Mutating a nanobody against a bacterial hemerythrin-like protein

The target, a bacterial hemerythrin-like domain-containing protein: MAIVAWNEAFVTGVVTIDQQHRQLFDILNRLHDKSLNAHSDRTDLQASLDRLDQYARFHFTEEERLMEAGRYPDLELHRQSHERFRQKLAELKQLAEEGDLREAFAASLSFLLEFLVRHVQQEDRLYVPWVGRG

The starting nanobody, numbered sequentially along its chain: QVQLVESGGGLVQPGRSLRLSCAASGYTKEILRNAWYRQAPGKQRELVASIIINGGTNYADSVKGRFTISRDNGKNTVYLQMNSLKPEDTAVYYCNVNFGGYWGQGTQVTVSS

Predicted starting complex, target first:
């Protein structure tokens, strides 16, 4: 069962970006399933965070390329949002290695929820009119 | 200290209704998601219903059309209206805020003829 289902509120209309955003939902849903499983361990959380990191490196590079090519005026603000994501992800990876496992799962899920609501749903819509103008 | 208090459970006959409430206190961050989970003896806790700040709702297939999640603006209270209750709905019901690690004692719902 999807814990945050893909819906029209998340659609940007840029096909490649929408496909990439759907992958983020899959990462979130799998992480949530692991958090409810009593047998999940530190390795399970670490693997999920590594996949999120790999996803983010690819996805942010693609978004910034599209925004730069389209001359989106707030590209630097958007890059700052991506940098804050990377910094928080590094903190979560450290928590996953050294901290309380239950706290690390909860913090990771809460972070992804905030990212979906703040960044994906709101910030990523702002550059859409500029995509392909360049 | 974040505290979640679930209430409204009870023993009811199949086909009847219950309304669960969850009061959250000590939570200072913006609430982006409210959810209800349930856990039957010997089973994993499962998501029943959720609502996110943009109004989007999601339901488990087994409760869709029978259960409704709602939120009282400004009171940090979430509700689960449970209609047409079935014996398989028997569980302890827990609320959750923002996927946080805070869980209350839950409220028991028992559906038995």
């Amino acid at each position: 069962m999807a814990i945050v289902a893909w819906n029209e509120a998340f659609v940007t209309g840029v096909v490649t970006i929408d496909q990439q955003h759907r992958q983020l939902f899959d990462i979130l849903n799998r992480l949530h399933d692991k958090s409810l499983n009593a047998h999940s361990d530190r390795t399970d959380l670490q693997a999920s965070l590594d996949r999120l990191d790999q996803y983010a490196r690819f996805h942010f590079t693609e978004e910034e390329r599209l925004m730069e090519a389209g001359r989106y005026p707030d590209l630097e603000l958007h890059r700052q949002s991506h940098e804050r994501f990377r910094q928080k992800l590094a903190e979560l990876k450290q928590l996953a290695e050294e901290g309380d496992l239950r706290e690390a799962f909860a913090a990771s899920l809460s972070f992804l929820l905030e990212f979906l609501v703040r960044h994906v749903q709101q910030e990523d819509r702002l550059y859409v009119p500029w995509v392909g103008r360049g | 200290q974040v505290q979640l208090v679930e209430s409204g459970g009870g023993l009811v006959q199949p086909g009847r209704s219950l309304r669960l409430s969850c009061a959250a206190s000590g939570y200072t961050k913006e609430i982006l998601r409210n959810a209800w989970y349930r856990q039957a003896p010997g089973k994993q806790r499962e998501l029943v219903a959720s609502i996110i700040i943009n109004g989007g709702t999601n339901y488990a297939d087994s409760v869709k059309g029978r259960f409704t999640i709602s939120r009282d603006n400004g009171k940090n209270t979430v509700y689960l209206q449970m209609n047409s209750l079935k014996p398989e709905d028997t569980a302890v019901y827990y609320c959750n805020v923002n996927f946080g690690g805070y869980w209350g004692q839950g409220t028991q719902v028992t559906v038995s003829s």

The site combined the target's N-terminal segment with helical surfaces around His32 and from Arg102 to Gln121. Initially, the nanobody's Leu32, Arg33, Asn98 and Phe99 gathered around target Leu113, while its Glu30 formed a salt bridge with target Arg118. All structures and binding outcomes here were computed, not measured.

1. The first round changed arginine 33 to serine in CDR1 and tyrosine 59 to phenylalanine in CDR2. Predicted binding improved, and both were kept. Ser33 still lay against target Leu113, and position 59 only grazed target Met1, as before. Removing a long, charged side chain from beside a leucine may have helped, although neither mutation was tested alone.

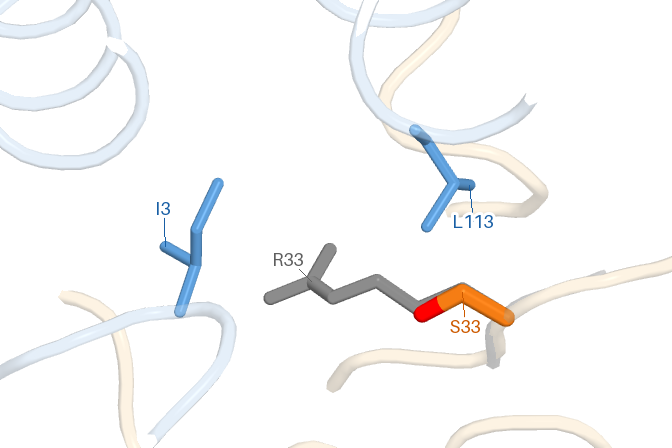
Arginine 33 to serine near target Ile3 and Leu113, with the old side chain gray, the new one orange and the target's residues blue. Here and below, any dashes link polar atoms that lie close in one sampled model; the text counts only contacts that most of the models share.

2. Computationally, the binder carrying serine 33 to asparagine and phenylalanine 59 to tryptophan bound comparably to the best design so far, which stayed in place. Asn33 maintained the contact with target Leu113, and the larger ring at 59 remained peripheral. Binder Asn54 lost its hydrogen bond to target Gln121 without evident cost.

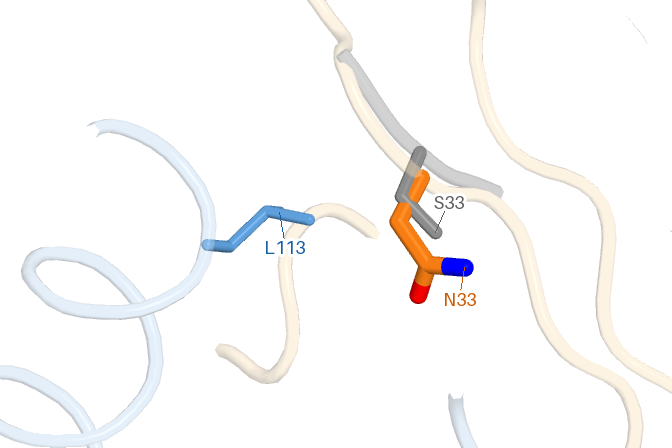
Serine 33 to asparagine beside target Leu113.

3. For serine 33 to histidine, with glycine 101 to serine in CDR3, the prediction was weaker binding, so both were dropped. His33 touched target Ile3 and Leu113 and hydrogen-bonded to the Ile3 backbone, while Ser101, like the glycine, hardly reached target Ala106. These contacts did not explain the decline.

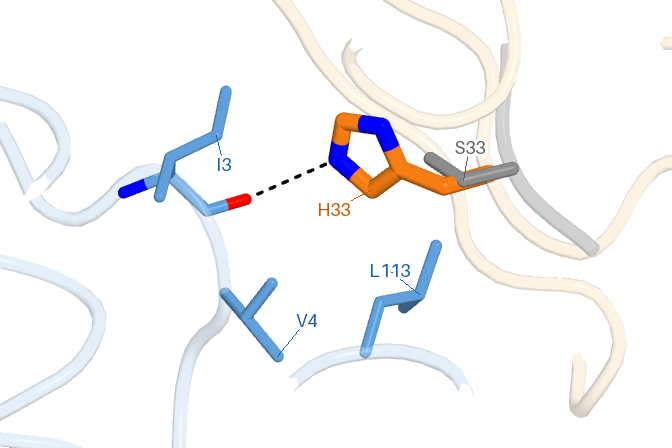
Serine 33 to histidine near target Ile3, Val4 and Leu113.

4. With glutamate 30 to glutamine in CDR1 and serine 50 to tyrosine in CDR2, binding probably deteriorated, and the pair was discarded. The salt bridge to target Arg118 became a hydrogen bond. Tyr50 retained serine's bond to the target's Ile3 backbone, added one to Ala5, and spread over Met1, Ile3 and Val4. Either the lost charge or the extra bulk could have outweighed those additions.

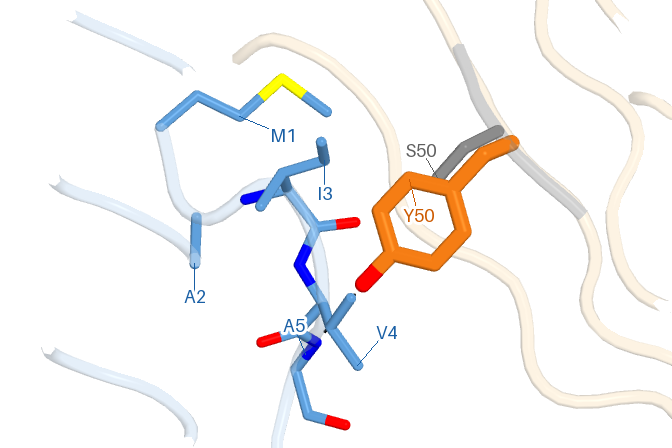
Serine 50 to tyrosine along target Met1 through Ala5.

5. The binder carrying phenylalanine 59 back to tyrosine and glycine 101 to phenylalanine was computed to bind more favorably, and became the best design so far. Where glycine had only skimmed target Ala106, Phe101 rested against target Arg102 and Glu103, whose aliphatic stems can support a ring. Position 59 stayed marginal, making Phe101 the likelier contributor, though contacts also shifted elsewhere.

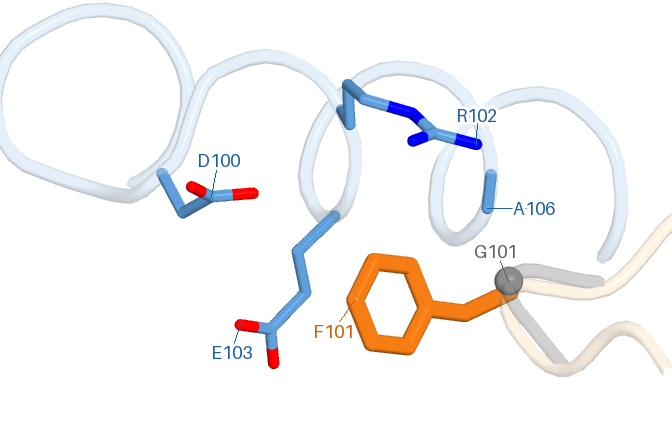
Glycine 101 to phenylalanine near target Asp100, Arg102, Glu103 and Ala106.

6. Leucine 32 to proline in CDR1 and phenylalanine 99 to valine in CDR3 brought a large fall in predicted binding, and neither was retained. Leu32 had covered target Leu113, Glu114 and Val117, whereas proline just brushed Val117. Val99 kept target Leu113 but exchanged Ile3 for Leu109, and binder Glu30 lost its salt bridge. Shrinking both hydrophobic side chains plausibly loosened the center of the interface, and proline may have distorted its loop.

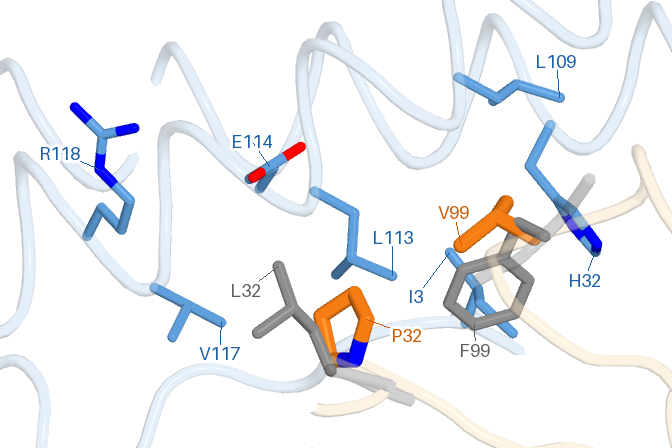
Leucine 32 to proline and phenylalanine 99 to valine, facing target Ile3, Leu109, Leu113 and Val117.

7. For the variant with serine 33 to aspartate and tyrosine 59 to histidine, expected binding deteriorated sharply, and it was set aside. Asp33 had little contact left with target Leu113, and neighboring binder Leu32 lost both Leu113 and Val117. His59 remained at the fringe by target Met1. I suspect the carboxylate, which is costly to strip of water beside a hydrophobic patch.

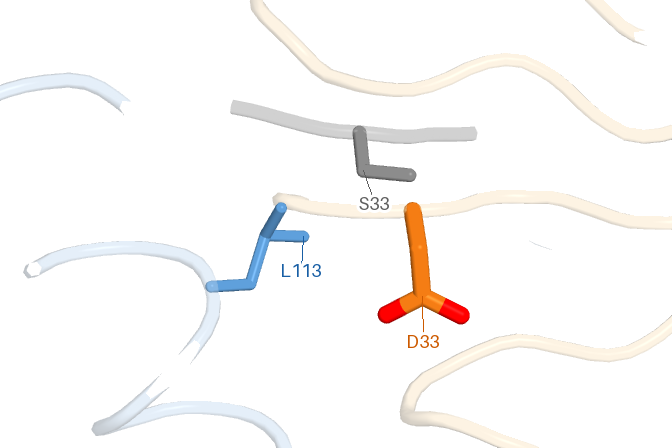
Serine 33 to aspartate beside target Leu113.

8. Isoleucine 53 to phenylalanine and asparagine 58 to glycine, both in CDR2, compared unfavorably in the modelling with the best design so far and were dropped. Phe53 met target Val117 just as isoleucine had. Gly58 gave up asparagine's hydrogen bond to the target's Ala2 backbone and most of its contact with Met1. Removing that side chain may have left the target's N-terminus poorly supported.

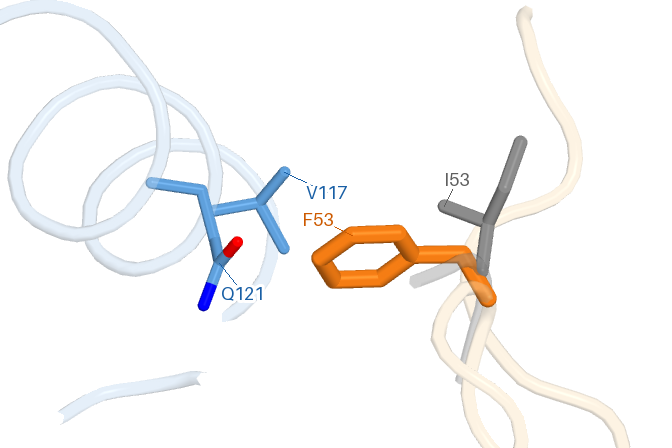
Isoleucine 53 to phenylalanine near target Val117 and Gln121.

9. With serine 33 to isoleucine and glycine 100 to serine in CDR3, the forecast was stronger binding, and both were carried forward. Ile33 added target Ile3 to the existing Leu113 contact. Ser100 made no consistent contact, where glycine had lightly touched target Ala106 and Ser110. Histidine at 33 had also reached both hydrophobic residues, so any benefit from isoleucine presumably lay in its nonpolar character and shape. An indirect effect of Ser100 remained possible.

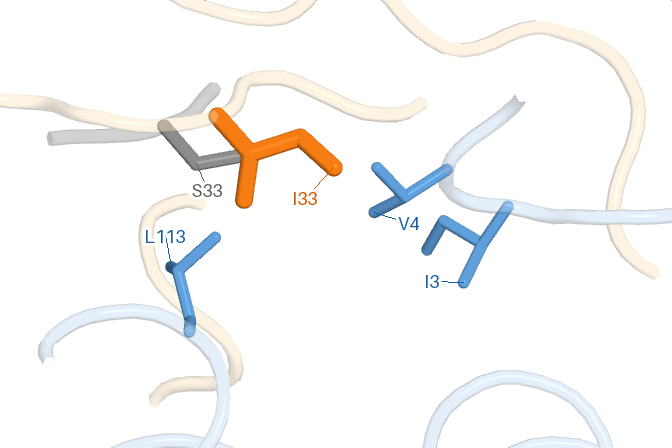
Serine 33 to isoleucine among target Ile3, Val4 and Leu113.

10. For asparagine 54 to glutamate and asparagine 58 to phenylalanine in CDR2, binding probably persisted unchanged, and neither was adopted. Glu54 lost the contact with target Ala9 but still bonded to Gln121, now through its own backbone. Phe58 traded target Met1 and the Ala2 hydrogen bond for Val4 and Ala5, suggesting that nonpolar contact could substitute here.

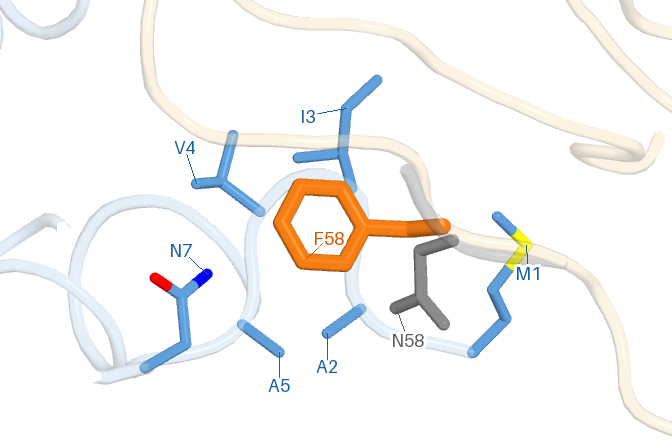
Asparagine 58 to phenylalanine along target Met1 through Ala5 and Asn7.

11. Computationally, glutamate 30 to glutamine with asparagine 58 to isoleucine matched the best design so far without replacing it. Gln30 again reduced the salt bridge with target Arg118 to a hydrogen bond, while Ile58 exchanged asparagine's contacts for a stretch from target Ala2 to Ala5. This cast more suspicion on Tyr50 in round 4, unless Ile58 was offsetting a cost from Gln30.

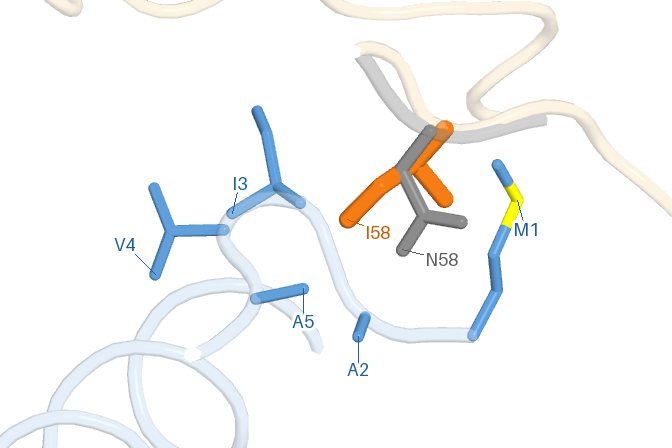
Asparagine 58 to isoleucine along target Met1 through Ala5.

12. With asparagine 54 to leucine and phenylalanine 101 to lysine, predicted binding held steady, so neither was kept. Leu54 lost the hydrogen bond to target Gln121 but lay against it, Ala9 and Phe10. Lys101 replaced the ring's contacts across target Arg102, Glu103 and Ala106 with a salt bridge to Glu103. This charged patch seemed to accept either partner.

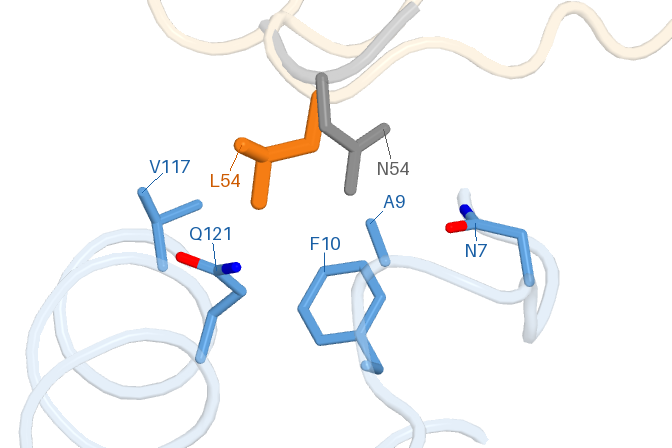
Asparagine 54 to leucine near target Ala9, Phe10 and Gln121.

13. For glutamate 30 to aspartate and asparagine 98 to histidine in CDR3, binding was expected to deteriorate, and both were rejected. Asp30, one methylene shorter, no longer engaged target Arg118. Asn98 had sat against target Leu113, but His98 only skirted it, Ser110 and Glu114. Either loss could have mattered. Taken with round 11, this hinted that reach counted for more than charge at position 30.

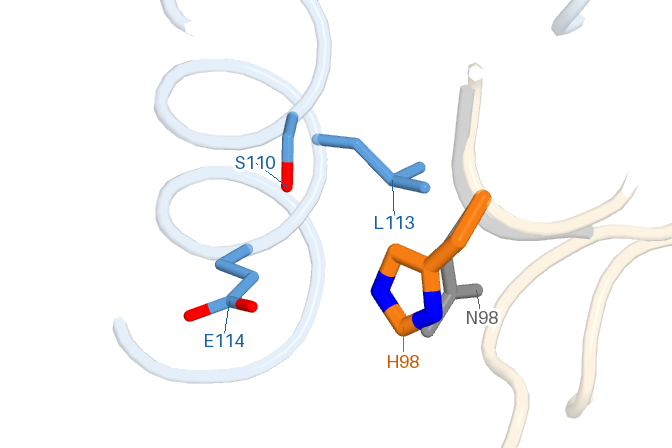
Asparagine 98 to histidine near target Ser110, Leu113 and Glu114.

14. The binder carrying serine 50 to alanine and isoleucine 52 to phenylalanine in CDR2 was modelled to bind about as well as the best design so far, which stood. Ala50 still touched target Ile3 but lost the backbone hydrogen bond, and binder Asn58 gained one there. Phe52 settled against target Val4, Phe10, Leu113 and Val117, where isoleucine had made only glancing contacts. The fuller hydrophobic packing brought no apparent net gain.

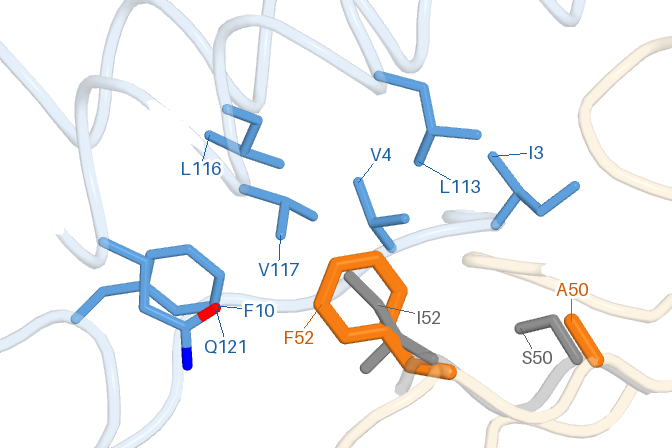
Serine 50 to alanine and isoleucine 52 to phenylalanine near target Ile3, Val4, Phe10, Leu113 and Val117.

15. With leucine 32 to phenylalanine and asparagine 54 to isoleucine, predicted binding stayed level, and neither was taken up. Phe32 preserved leucine's contacts with target Leu113, Glu114 and Val117 and added Arg118. Ile54 swapped target Ala9 and the Gln121 hydrogen bond for packing against Phe10, Val117 and Gln121. Both positions apparently had room for these hydrophobic replacements.

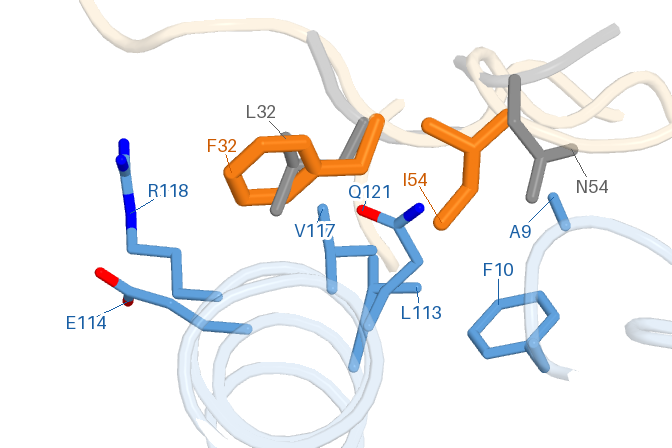
Leucine 32 to phenylalanine and asparagine 54 to isoleucine near target Phe10, Leu113, Val117 and Gln121.

The best design overall came from round 9 and carried arginine 33 to isoleucine, glycine 100 to serine and glycine 101 to phenylalanine. It was predicted to bind far better than the start, with a confidently modelled interface.

Its sequence: QVQLVESGGGLVQPGRSLRLSCAASGYTKEILINAWYRQAPGKQRELVASIIINGGTNYADSVKGRFTISRDNGKNTVYLQMNSLKPEDTAVYYCNVNFSFYWGQGTQVTVSS

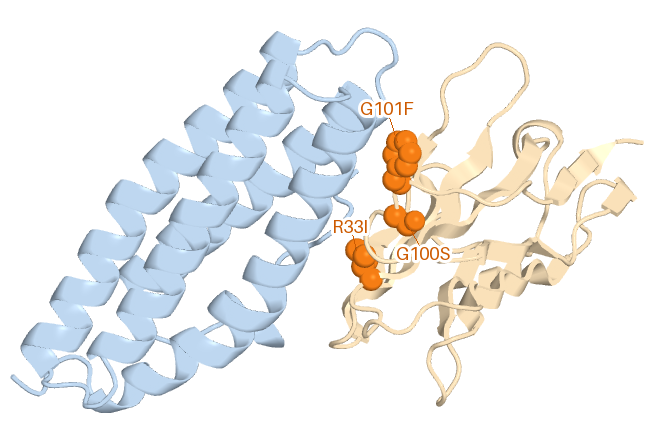
The whole final complex, with the target pale blue, the binder pale orange and side chains differing from the start as orange spheres.

Although mutations always came in pairs, the predictions favor hydrophobic cover over target Leu113 and Ile3: leucine or phenylalanine at binder position 32, isoleucine at 33 and phenylalanine at 99, with Asn98 alongside. Around that center, they favor glutamate or glutamine at 30 to reach target Arg118, phenylalanine or lysine at 101 against Glu103, a small residue at 50, and asparagine or a sizable hydrophobe at 58 along the target's N-terminus. Framework Tyr37, Gln44 and Leu47, never mutated, completed the interface around target His32 to Ala38 and Ile3. Binder position 54 tolerated varied chemistry, and 59 stayed peripheral.

The predictions argue most strongly against aspartate at 33 and against combining proline at 32 with valine at 99. They also caution against aspartate at 30, histidine at 33 or 98, tyrosine at 50 and glycine at 58. Extra contacts alone did not reliably improve predicted binding.